Redesigning a minibinder against a PTS EIIA type-2 domain

A lone histidine, set on a strand with a long loop and a leucine-rich helix nearby, was the landmark of this site. The target was a PTS EIIA type-2 domain-containing protein from an Elusimicrobiota bacterium, and the binder was a 69-residue minibinder with two helices.

Target sequence, possibly one domain of the protein: MLPFFPDKKDPPPPALGTPENLSAKVPGLVRPKKVRISKILSEDLVIRAPEGVGKNELIELLVNRLCESKGLKDPRLFLAKVLEREQGISTTLDTGLSLPHARTDSIKNIVAALALAPKGIVDPKQSDLTIKLMFLFFSSNRSEMLPLHLQLLRGVSSLFQPSLIEQLSAASNPAAALEIIRKVEAQ

Starting binder: QLSIKFLSQLIDYLEKEYEKAKKAKEEIIKKSKGESPKDRKRIKELEQEMQDYRDLINFFKQERKRAQQ

Predicted starting complex, target first:
């Protein structure tokens, strides 16, 4: 039993829940701009995981790439934040998506990096789960930025379904992968 | 279309994040009763964060209920 929320309403209004309408329909959220995952990423922030890499090694590779790309000066700080988060509840989903993320004082805007792992990486905390795609991101700790953080979490979780992950695994280079993402987001 | 298992994993994750914010608020109230301007500001921020988590949890619970039809 999970009674952490009193007063749950069932069913929700039918218009609730579309990404374009999230801020208009969810009380208490600041009306954030729509988050486009393809706009957050750039070609230098899309990689293929090296063969044999473990989950935490891949997180570190992505943190290092992200910090280099964005001019962030202390990748060890970002790595510590995200690994601390992963120590609690692993963010690997049964679709093959891994969502390592954290909030930090060190940035003002969401920054993200993506790794494709078509041969799969076992999640050591959930030995029956295999990571096929890792989307690493960081958000600001400012409370007014939480709605954007949650909107991104929702959007990434909805976007990277197994069919898209399979298409991305076949992409020949980062630009092709980004174009696939852009096209799916436009639909 | 998100699966029921996938939605349940997201809801569980978000509920635990909600509980962390709630505990942080309760700690401030226990230690200082929320009397300083800094503590009042932090309590208000945590209350807004808790509401943002509740809204997204409710959204995913409704998605799960629709998927169970």
């Amino acid at each position: 039993m999970l009674p952490f929320f009193p007063d749950k309403k069932d069913p929700p209004p039918p218009a609730l829940g579309t990404p374009e309408n999230l801020s208009a329909k969810v009380p208490g959220l600041v009306r954030p701009k729509k988050v486009r995952i393809s706009k957050i990423l750039s070609e230098d922030l899309v990689i293929r995981a090296p063969e044999g890499v473990g989950k935490n090694e891949l997180i570190e590779l992505l943190v290092n790439r992200l910090c280099e790309s964005k001019g962030l000066k202390d990748p060890r700080l970002f790595l510590a934040k995200v690994l601390e988060r992963e120590q609690g509840i692993s963010t690997t989903l049964d679709t093959g998506l891994s969502l390592p993320h954290a909030r930090t004082d060190s940035i003002k805007n969401i920054v993200a990096a993506l790794a494709l792992a078509p041969k799969g990486i076992v999640d050591p905390k959930q030995s029956d789960l295999t990571i096929k795609l890792m989307f690493l991101f960081f958000s600001s700790n400012r409370s007014e930025m939480l709605p954007l953080h949650l909107q991104l979490l929702r959007g990434v979780s909805s976007l990277f379904q197994p069919s898209l992950i399979e298409q991305l695994s076949a992409a020949s280079n980062p630009a092709a992968a980004l174009e696939i993402i852009r096209k799916v987001e436009a639909q | 279309q998100l699966s029921i298992k996938f939605l349940s994993q997201l809801i569980d994750y978000l509920e635990k994040e909600y509980e962390k914010a709630k505990k942080a608020k309760e700690e401030i109230i226990k230690k200082s009763k929320g009397e300083s301007p800094k503590d009042r500001k932090r309590i208000k921020e945590l209350e807004q964060e808790m509401q943002d988590y509740r809204d997204l949890i409710n959204f995913f619970k409704q998605e799960r209920k629709r998927a169970q039809q």

All structures and shifts in binding described here were computed by a model that judged predicted interfaces, and none was measured.

At the start, the binder's first helix ran along the target loop around L93 and D94, with binder Y13 hydrogen bonding to that histidine, H101. The second helix covered target S143, L146, L150 and R154. Each mutant was made from the best design so far, called the reference, and compared with it.

1. E17I replaced a glutamate in the binder's first helix that formed a salt bridge with target R85. The mutant was strongly disfavored by the calculation and could not be placed reliably on the target. Isoleucine cannot pair with arginine, so the starting pose may have depended on that charge pair.

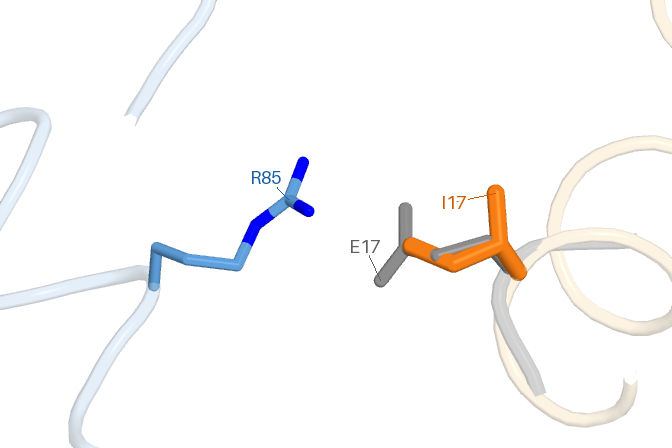
E17I overlaid on the reference pose near target R85, with the old side chain gray, the new one orange and the target's residues blue. Only one of the repeated predictions is pictured each time, with dashes for its possible hydrogen bonds; some don't hold up in repeat predictions, and the text doesn't count them.

2. E49Y and Y53Q changed the second helix together. Binder E49 had a salt bridge to target R103, a hydrogen bond to S143 and contact with L146, while Y53 lay against target L146 and L150. The pair was predicted to bind far worse. No trustworthy pose emerged, and the cause could have been the lost charge, the lost packing at position 53, or both.

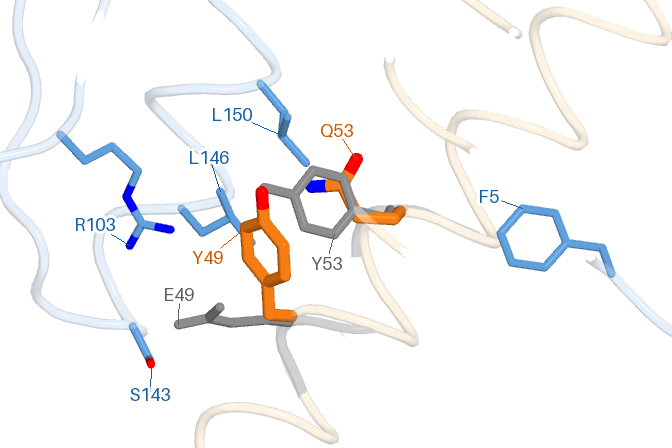
E49Y and Y53Q overlaid on the reference pose, with target F5, R103, S143, L146 and L150.

3. E15R and D55A removed two acidic binder residues. E15 had no stable partner on the target, and D55 only grazed target V26, P27 and G28. Together the changes were predicted to be very damaging, and the binder's placement became uncertain. Such sparse contacts did not explain the result, though a more positive binder might suit this arginine-bearing site poorly.

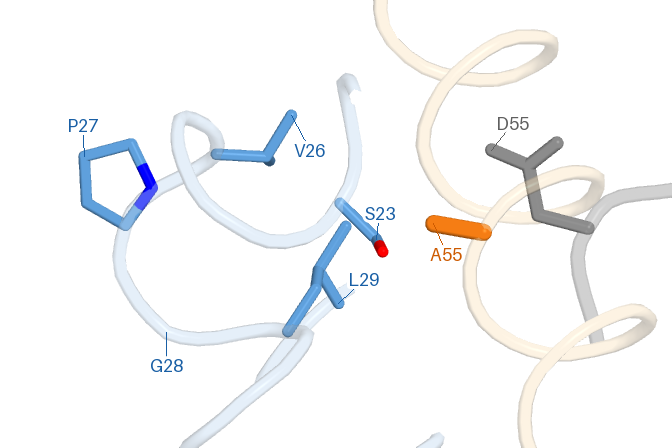
D55A beside target S23, V26, P27, G28 and L29.

4. F6K came with E19D, both in the first helix. Binder F6 had rested on target L93, T95 and S157, whereas E19 made no lasting contact. This mutant was predicted to bind better and became the reference. K6 kept those three partners and added a hydrogen bond to the backbone of S157, plausibly because lysine offers both a greasy stem and a polar tip. The binder shifted, costing L10 its packing and Q9 its bond to the target D94 backbone. Neither change was tested alone.

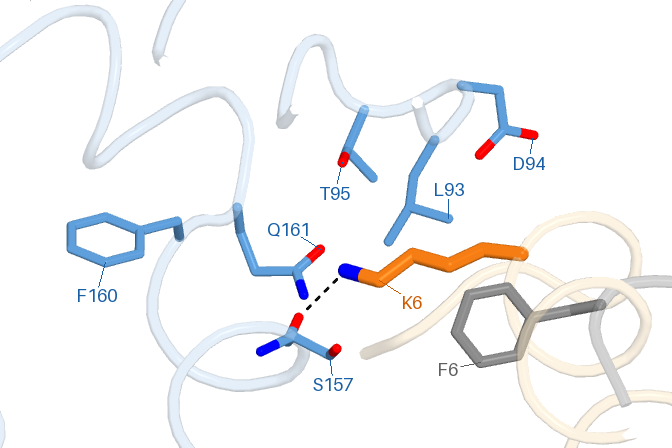
F6K among target L93, D94, T95, S157, F160 and Q161.

5. E49D shortened a binder side chain that, in this reference, hydrogen bonded to target S143 and leaned on S143 and L146. The result was expected to be a much weaker binder. The pose moved and D49 retained only L146. Aspartate probably could not reach the serine in this particular arrangement of the helices.

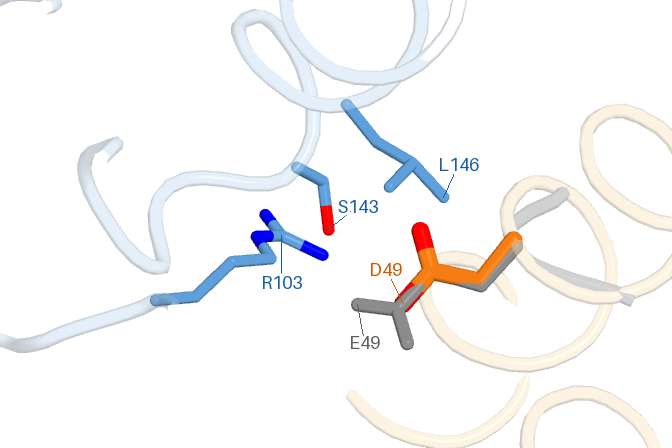
E49D with target R103, S143 and L146, the old binder superimposed on the new pose.

6. K6F restored the original phenylalanine, and K22Y altered a first-helix position with no regular target contact. Binder K6 had touched target L93, T95 and S157 and bonded to the S157 backbone. The calculation heavily disfavored the pair. In a shifted pose, F6 met only L93 and S157 and made no hydrogen bond. That fitted a preference for a polar group at position 6, although K22Y may have contributed.

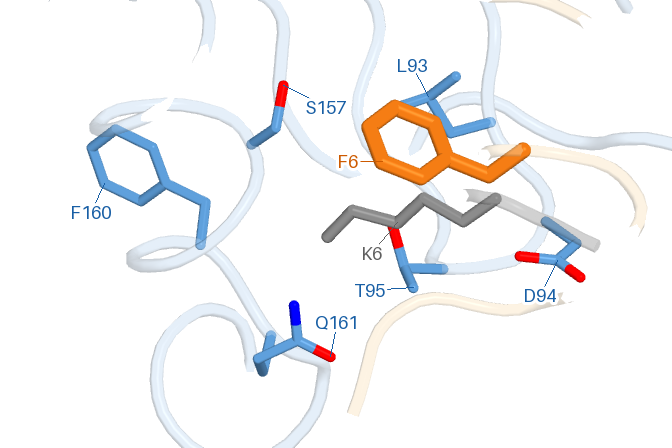
K6F surrounded by target L93, D94, T95, S157, F160 and Q161.

7. K6T replaced the same lysine, with its contacts to target L93, T95 and S157, while F59Y added a hydroxyl to a second-helix ring lying against target R154. Predicted to bind far better, this mutant became the reference. T6 packed against L93 and hydrogen bonded to target D94, and Y59 stayed on R154. As the binder resettled, its Q9 bonded to the target T92 backbone and its L10 regained L93. A small polar residue may have let the first helix fit the loop more closely, but the two changes could not be separated.

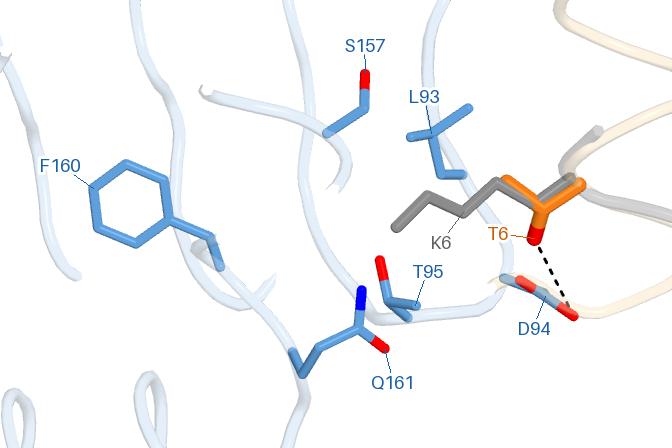
K6T with target L93, D94, T95, S157, F160 and Q161.

8. L10V and K16N shortened two first-helix side chains, of which L10 contacted target L93 and S157, and K16 contacted target I89. The combination was expected to hurt. V10 held L93 but lost S157, and N16 still reached I89. Reduced packing was one possible cause, and another was that both new residues form helices less readily than the old ones.

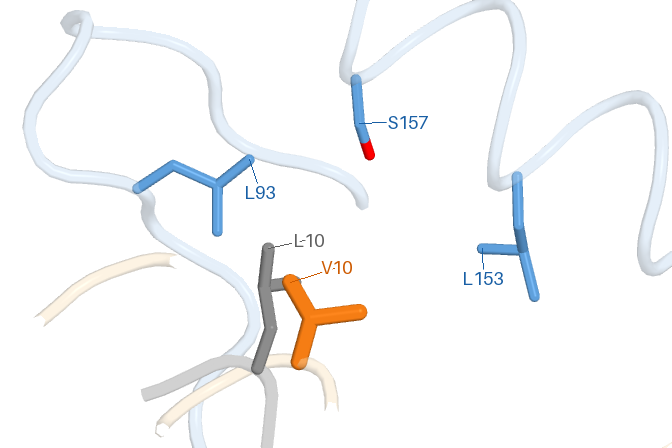
L10V facing target L93, L153 and S157.

9. D12A removed a first-helix carboxylate that only brushed target I89. It was predicted to be tolerated, with no real gain, so the reference stood. A12 remained at the fringe of I89, and binder Y13 picked up a contact with that residue. The aspartate apparently contributed little.

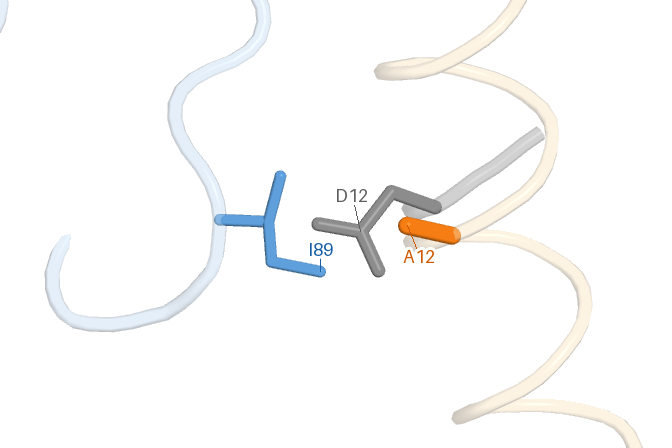
D12A next to target I89.

10. Q1F put an aromatic ring at the binder's N-terminus, where glutamine had made glancing contact with target Q161. Predicted binding was essentially unchanged, and the change was not kept. F1 was no more engaged with Q161, probably because a loose terminus offered little chance to bury a ring. A new contact between binder D55 and target G28 brought no evident benefit.

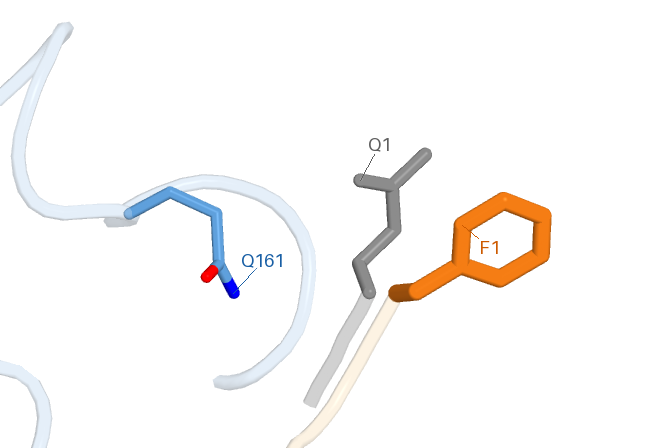
Q1F near target Q161.

11. Q9L was combined with E49D. Binder Q9 had bonded to the target T92 backbone, and E49 had engaged target R103, S143 and L146. The calculation favored neither mutant nor reference, and the reference stayed. L9 skimmed the target loop from I89 to L93, plus Q126, while binder Y13 gained I89. D49 lost the R103 salt bridge but kept L146 and, unlike in mutant 5, the S143 hydrogen bond. That bond may explain the milder outcome, unless Q9L offset a loss.

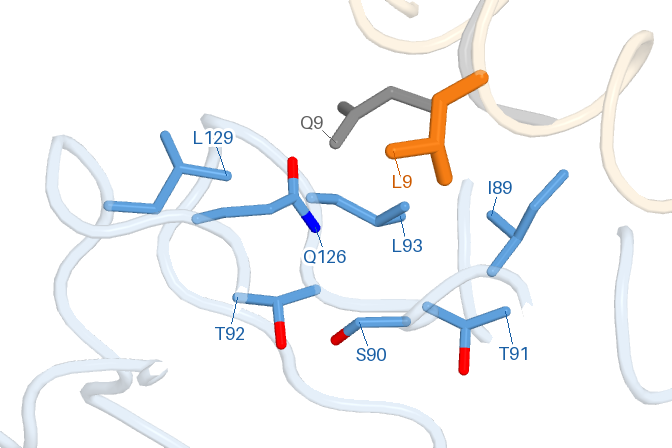
Q9L alongside target I89, S90, T91, T92, L93, Q126 and L129.

12. Q1S and E45D trimmed two binder residues, the first barely reaching target Q161 and the second resting on target S143. The mutant was expected to bind about as well as the reference and was not carried forward. S1 and D45 reproduced the old contacts, suggesting that side-chain length mattered little at either position.

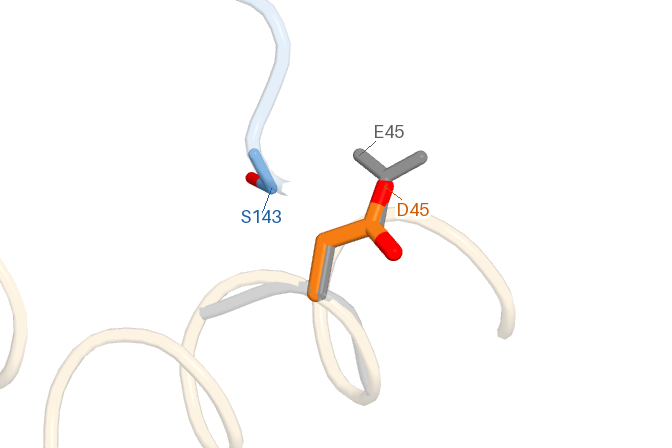
E45D at target S143, with the old binder superimposed on the new pose.

13. K5R exchanged one positive residue for another early in the first helix, where lysine lay against target D94 and formed a salt bridge with D128. The change was predicted to be advantageous and gave the new reference. R5 kept the bridge and traded D94 for a hydrogen bond to target Q126 and packing against L129. Binder T6 and Q9 also gained bonds to the backbones of target D94 and S90, respectively. Arginine's broad guanidinium group likely helped by serving several partners at once.

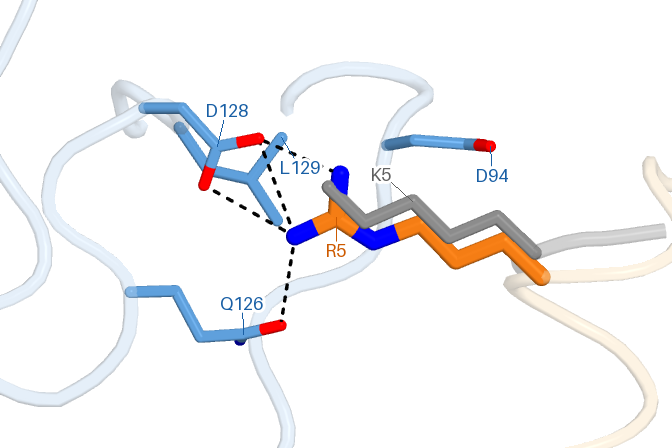
K5R with target D94, Q126, D128 and L129.

14. S3W replaced a serine just before the first helix that hydrogen bonded to target D94. It was expected to hurt badly. W3 lay against target Q161 instead, and the binder moved. R5 lost target Q126 and L129, and T6 lost its bond to the D94 backbone, although binder R5 and Q9 found other contacts at L93 and D94. The missing hydroxyl and added bulk probably unsettled the polar network.

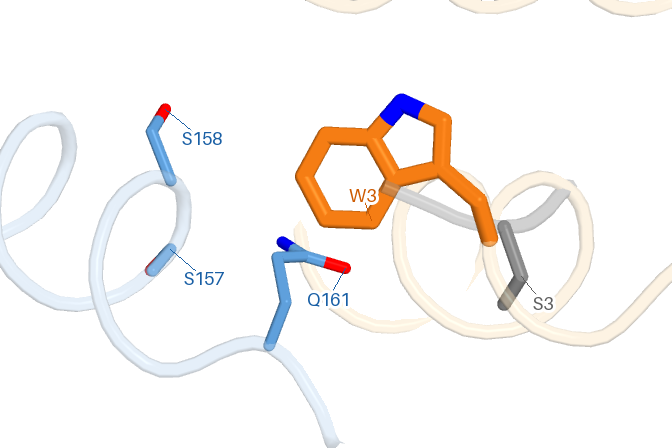
S3W with target S157, S158 and Q161, the old binder overlaid on the new pose.

15. L10F enlarged a first-helix residue that sat on target L93. The calculation was indifferent to it, and leucine was retained. F10 reached target L153 and S157 as well as L93, but the pose shifted. Binder T6 lost its bond to the target D94 backbone, Y13 lost target L153, and L56 lost target R154, so gains and losses seemed to cancel.

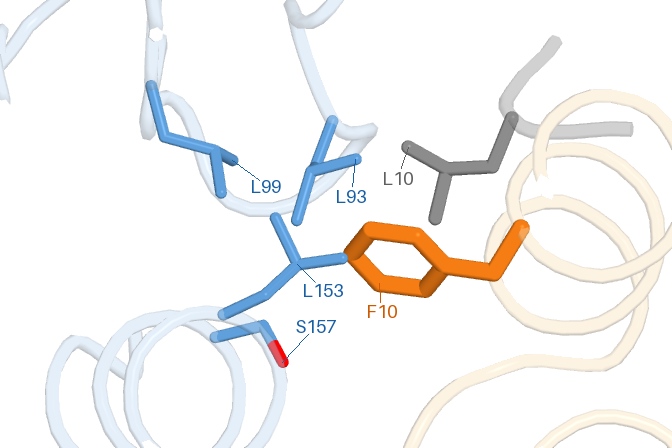
L10F among target L93, L99, L153 and S157.

16. Q9N took one methylene out of a binder side chain that hydrogen bonded to the backbones of target S90 and T92. This mutant was predicted to bind worse. N9 made neither bond and only grazed target I89 and Q126. The amide presumably fell short of the loop, without offering the nonpolar surface that leucine had in mutant 11.

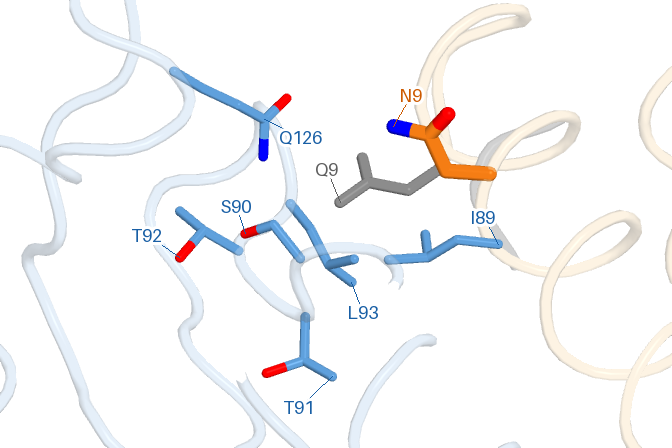
Q9N beside target I89, S90, T91, T92, L93 and Q126.

17. Y53E swapped the second-helix tyrosine covering target L146 and L150 for an acid. The calculation strongly disfavored it. E53 touched only L150, and binder R42 and E49 both lost hydrogen bonds to target S143, while contacts around binder R5 and Q9 rearranged. A carboxylate was probably a poor cover for two leucines, and the ring may also have positioned its neighbors.

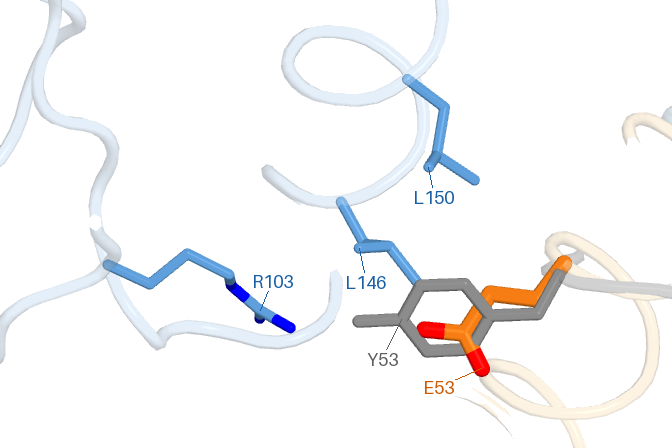
Y53E opposite target R103, L146 and L150.

18. E45Q and E49R neutralized one second-helix charge and reversed another. Binder E45 had rested on target S143, and E49 had paired with target R103, bonded to S143 and touched L146. A weaker binder was expected from the pair. Q45 scarcely met S143, and binder R42 lost its bond there. R49 kept L146 but sat close to R103, making repulsion a likely cause, though E45Q could have shared the blame.

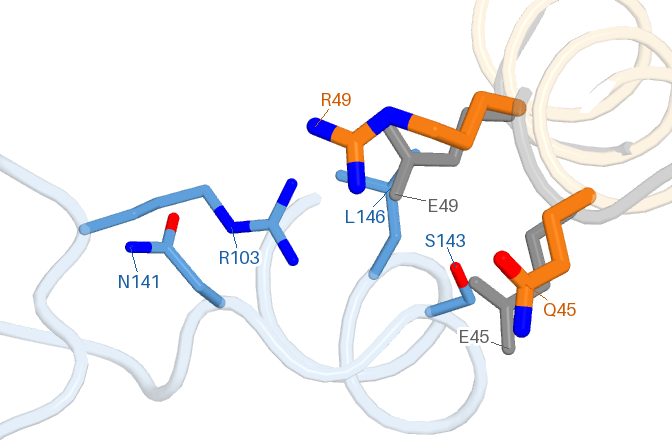
E49R and E45Q with target R103, N141, S143 and L146.

The best design overall was mutant 13, which differed from the start by K5R, F6T, E19D and F59Y. It was predicted to bind far better than the starting binder, and its interface was modelled with confidence.

Final binder: QLSIRTLSQLIDYLEKEYDKAKKAKEEIIKKSKGESPKDRKRIKELEQEMQDYRDLINYFKQERKRAQQ

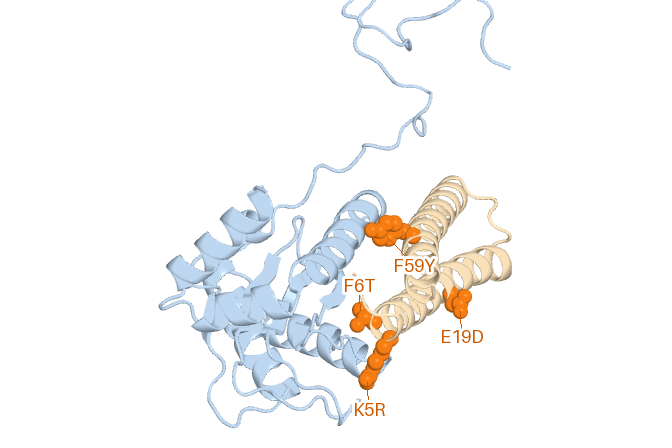
The whole final complex, with the target pale blue, the binder pale orange and the side chains that differ from the start shown as orange spheres.

On the first helix, the predictions favored polar side chains fitted to the target's loops. Arginine at binder position 5 reached target Q126, D128 and L129. Small hydroxyl residues at 3 and 6 bonded to target D94, although T6 arrived only together with Y59. Glutamine at 9 reached the backbone of target S90 and T92, and either leucine or phenylalanine at 10 covered target L93. Binder Y13 met H101 but was never varied.

On the second helix, the predictions favored an acid at 49, preferably glutamate, near target R103 and S143, and a ring at 53 over target L146 and L150. Binder L56, Y59 and F60 continued the packing along target R154, with their individual contributions untested. Positions 1, 12 and 45 tolerated the substitutions F or S, A, and D, respectively.

The calculation argued against bulk at 3, asparagine at 9 and an acid at 53, and, from paired changes, against phenylalanine at 6 and a positive charge facing target R103. It also counseled caution in removing binder acids: E17I and the E15R and D55A pair were both predicted to be very damaging to the starting design, even though none of those positions made a steady contact in the final one.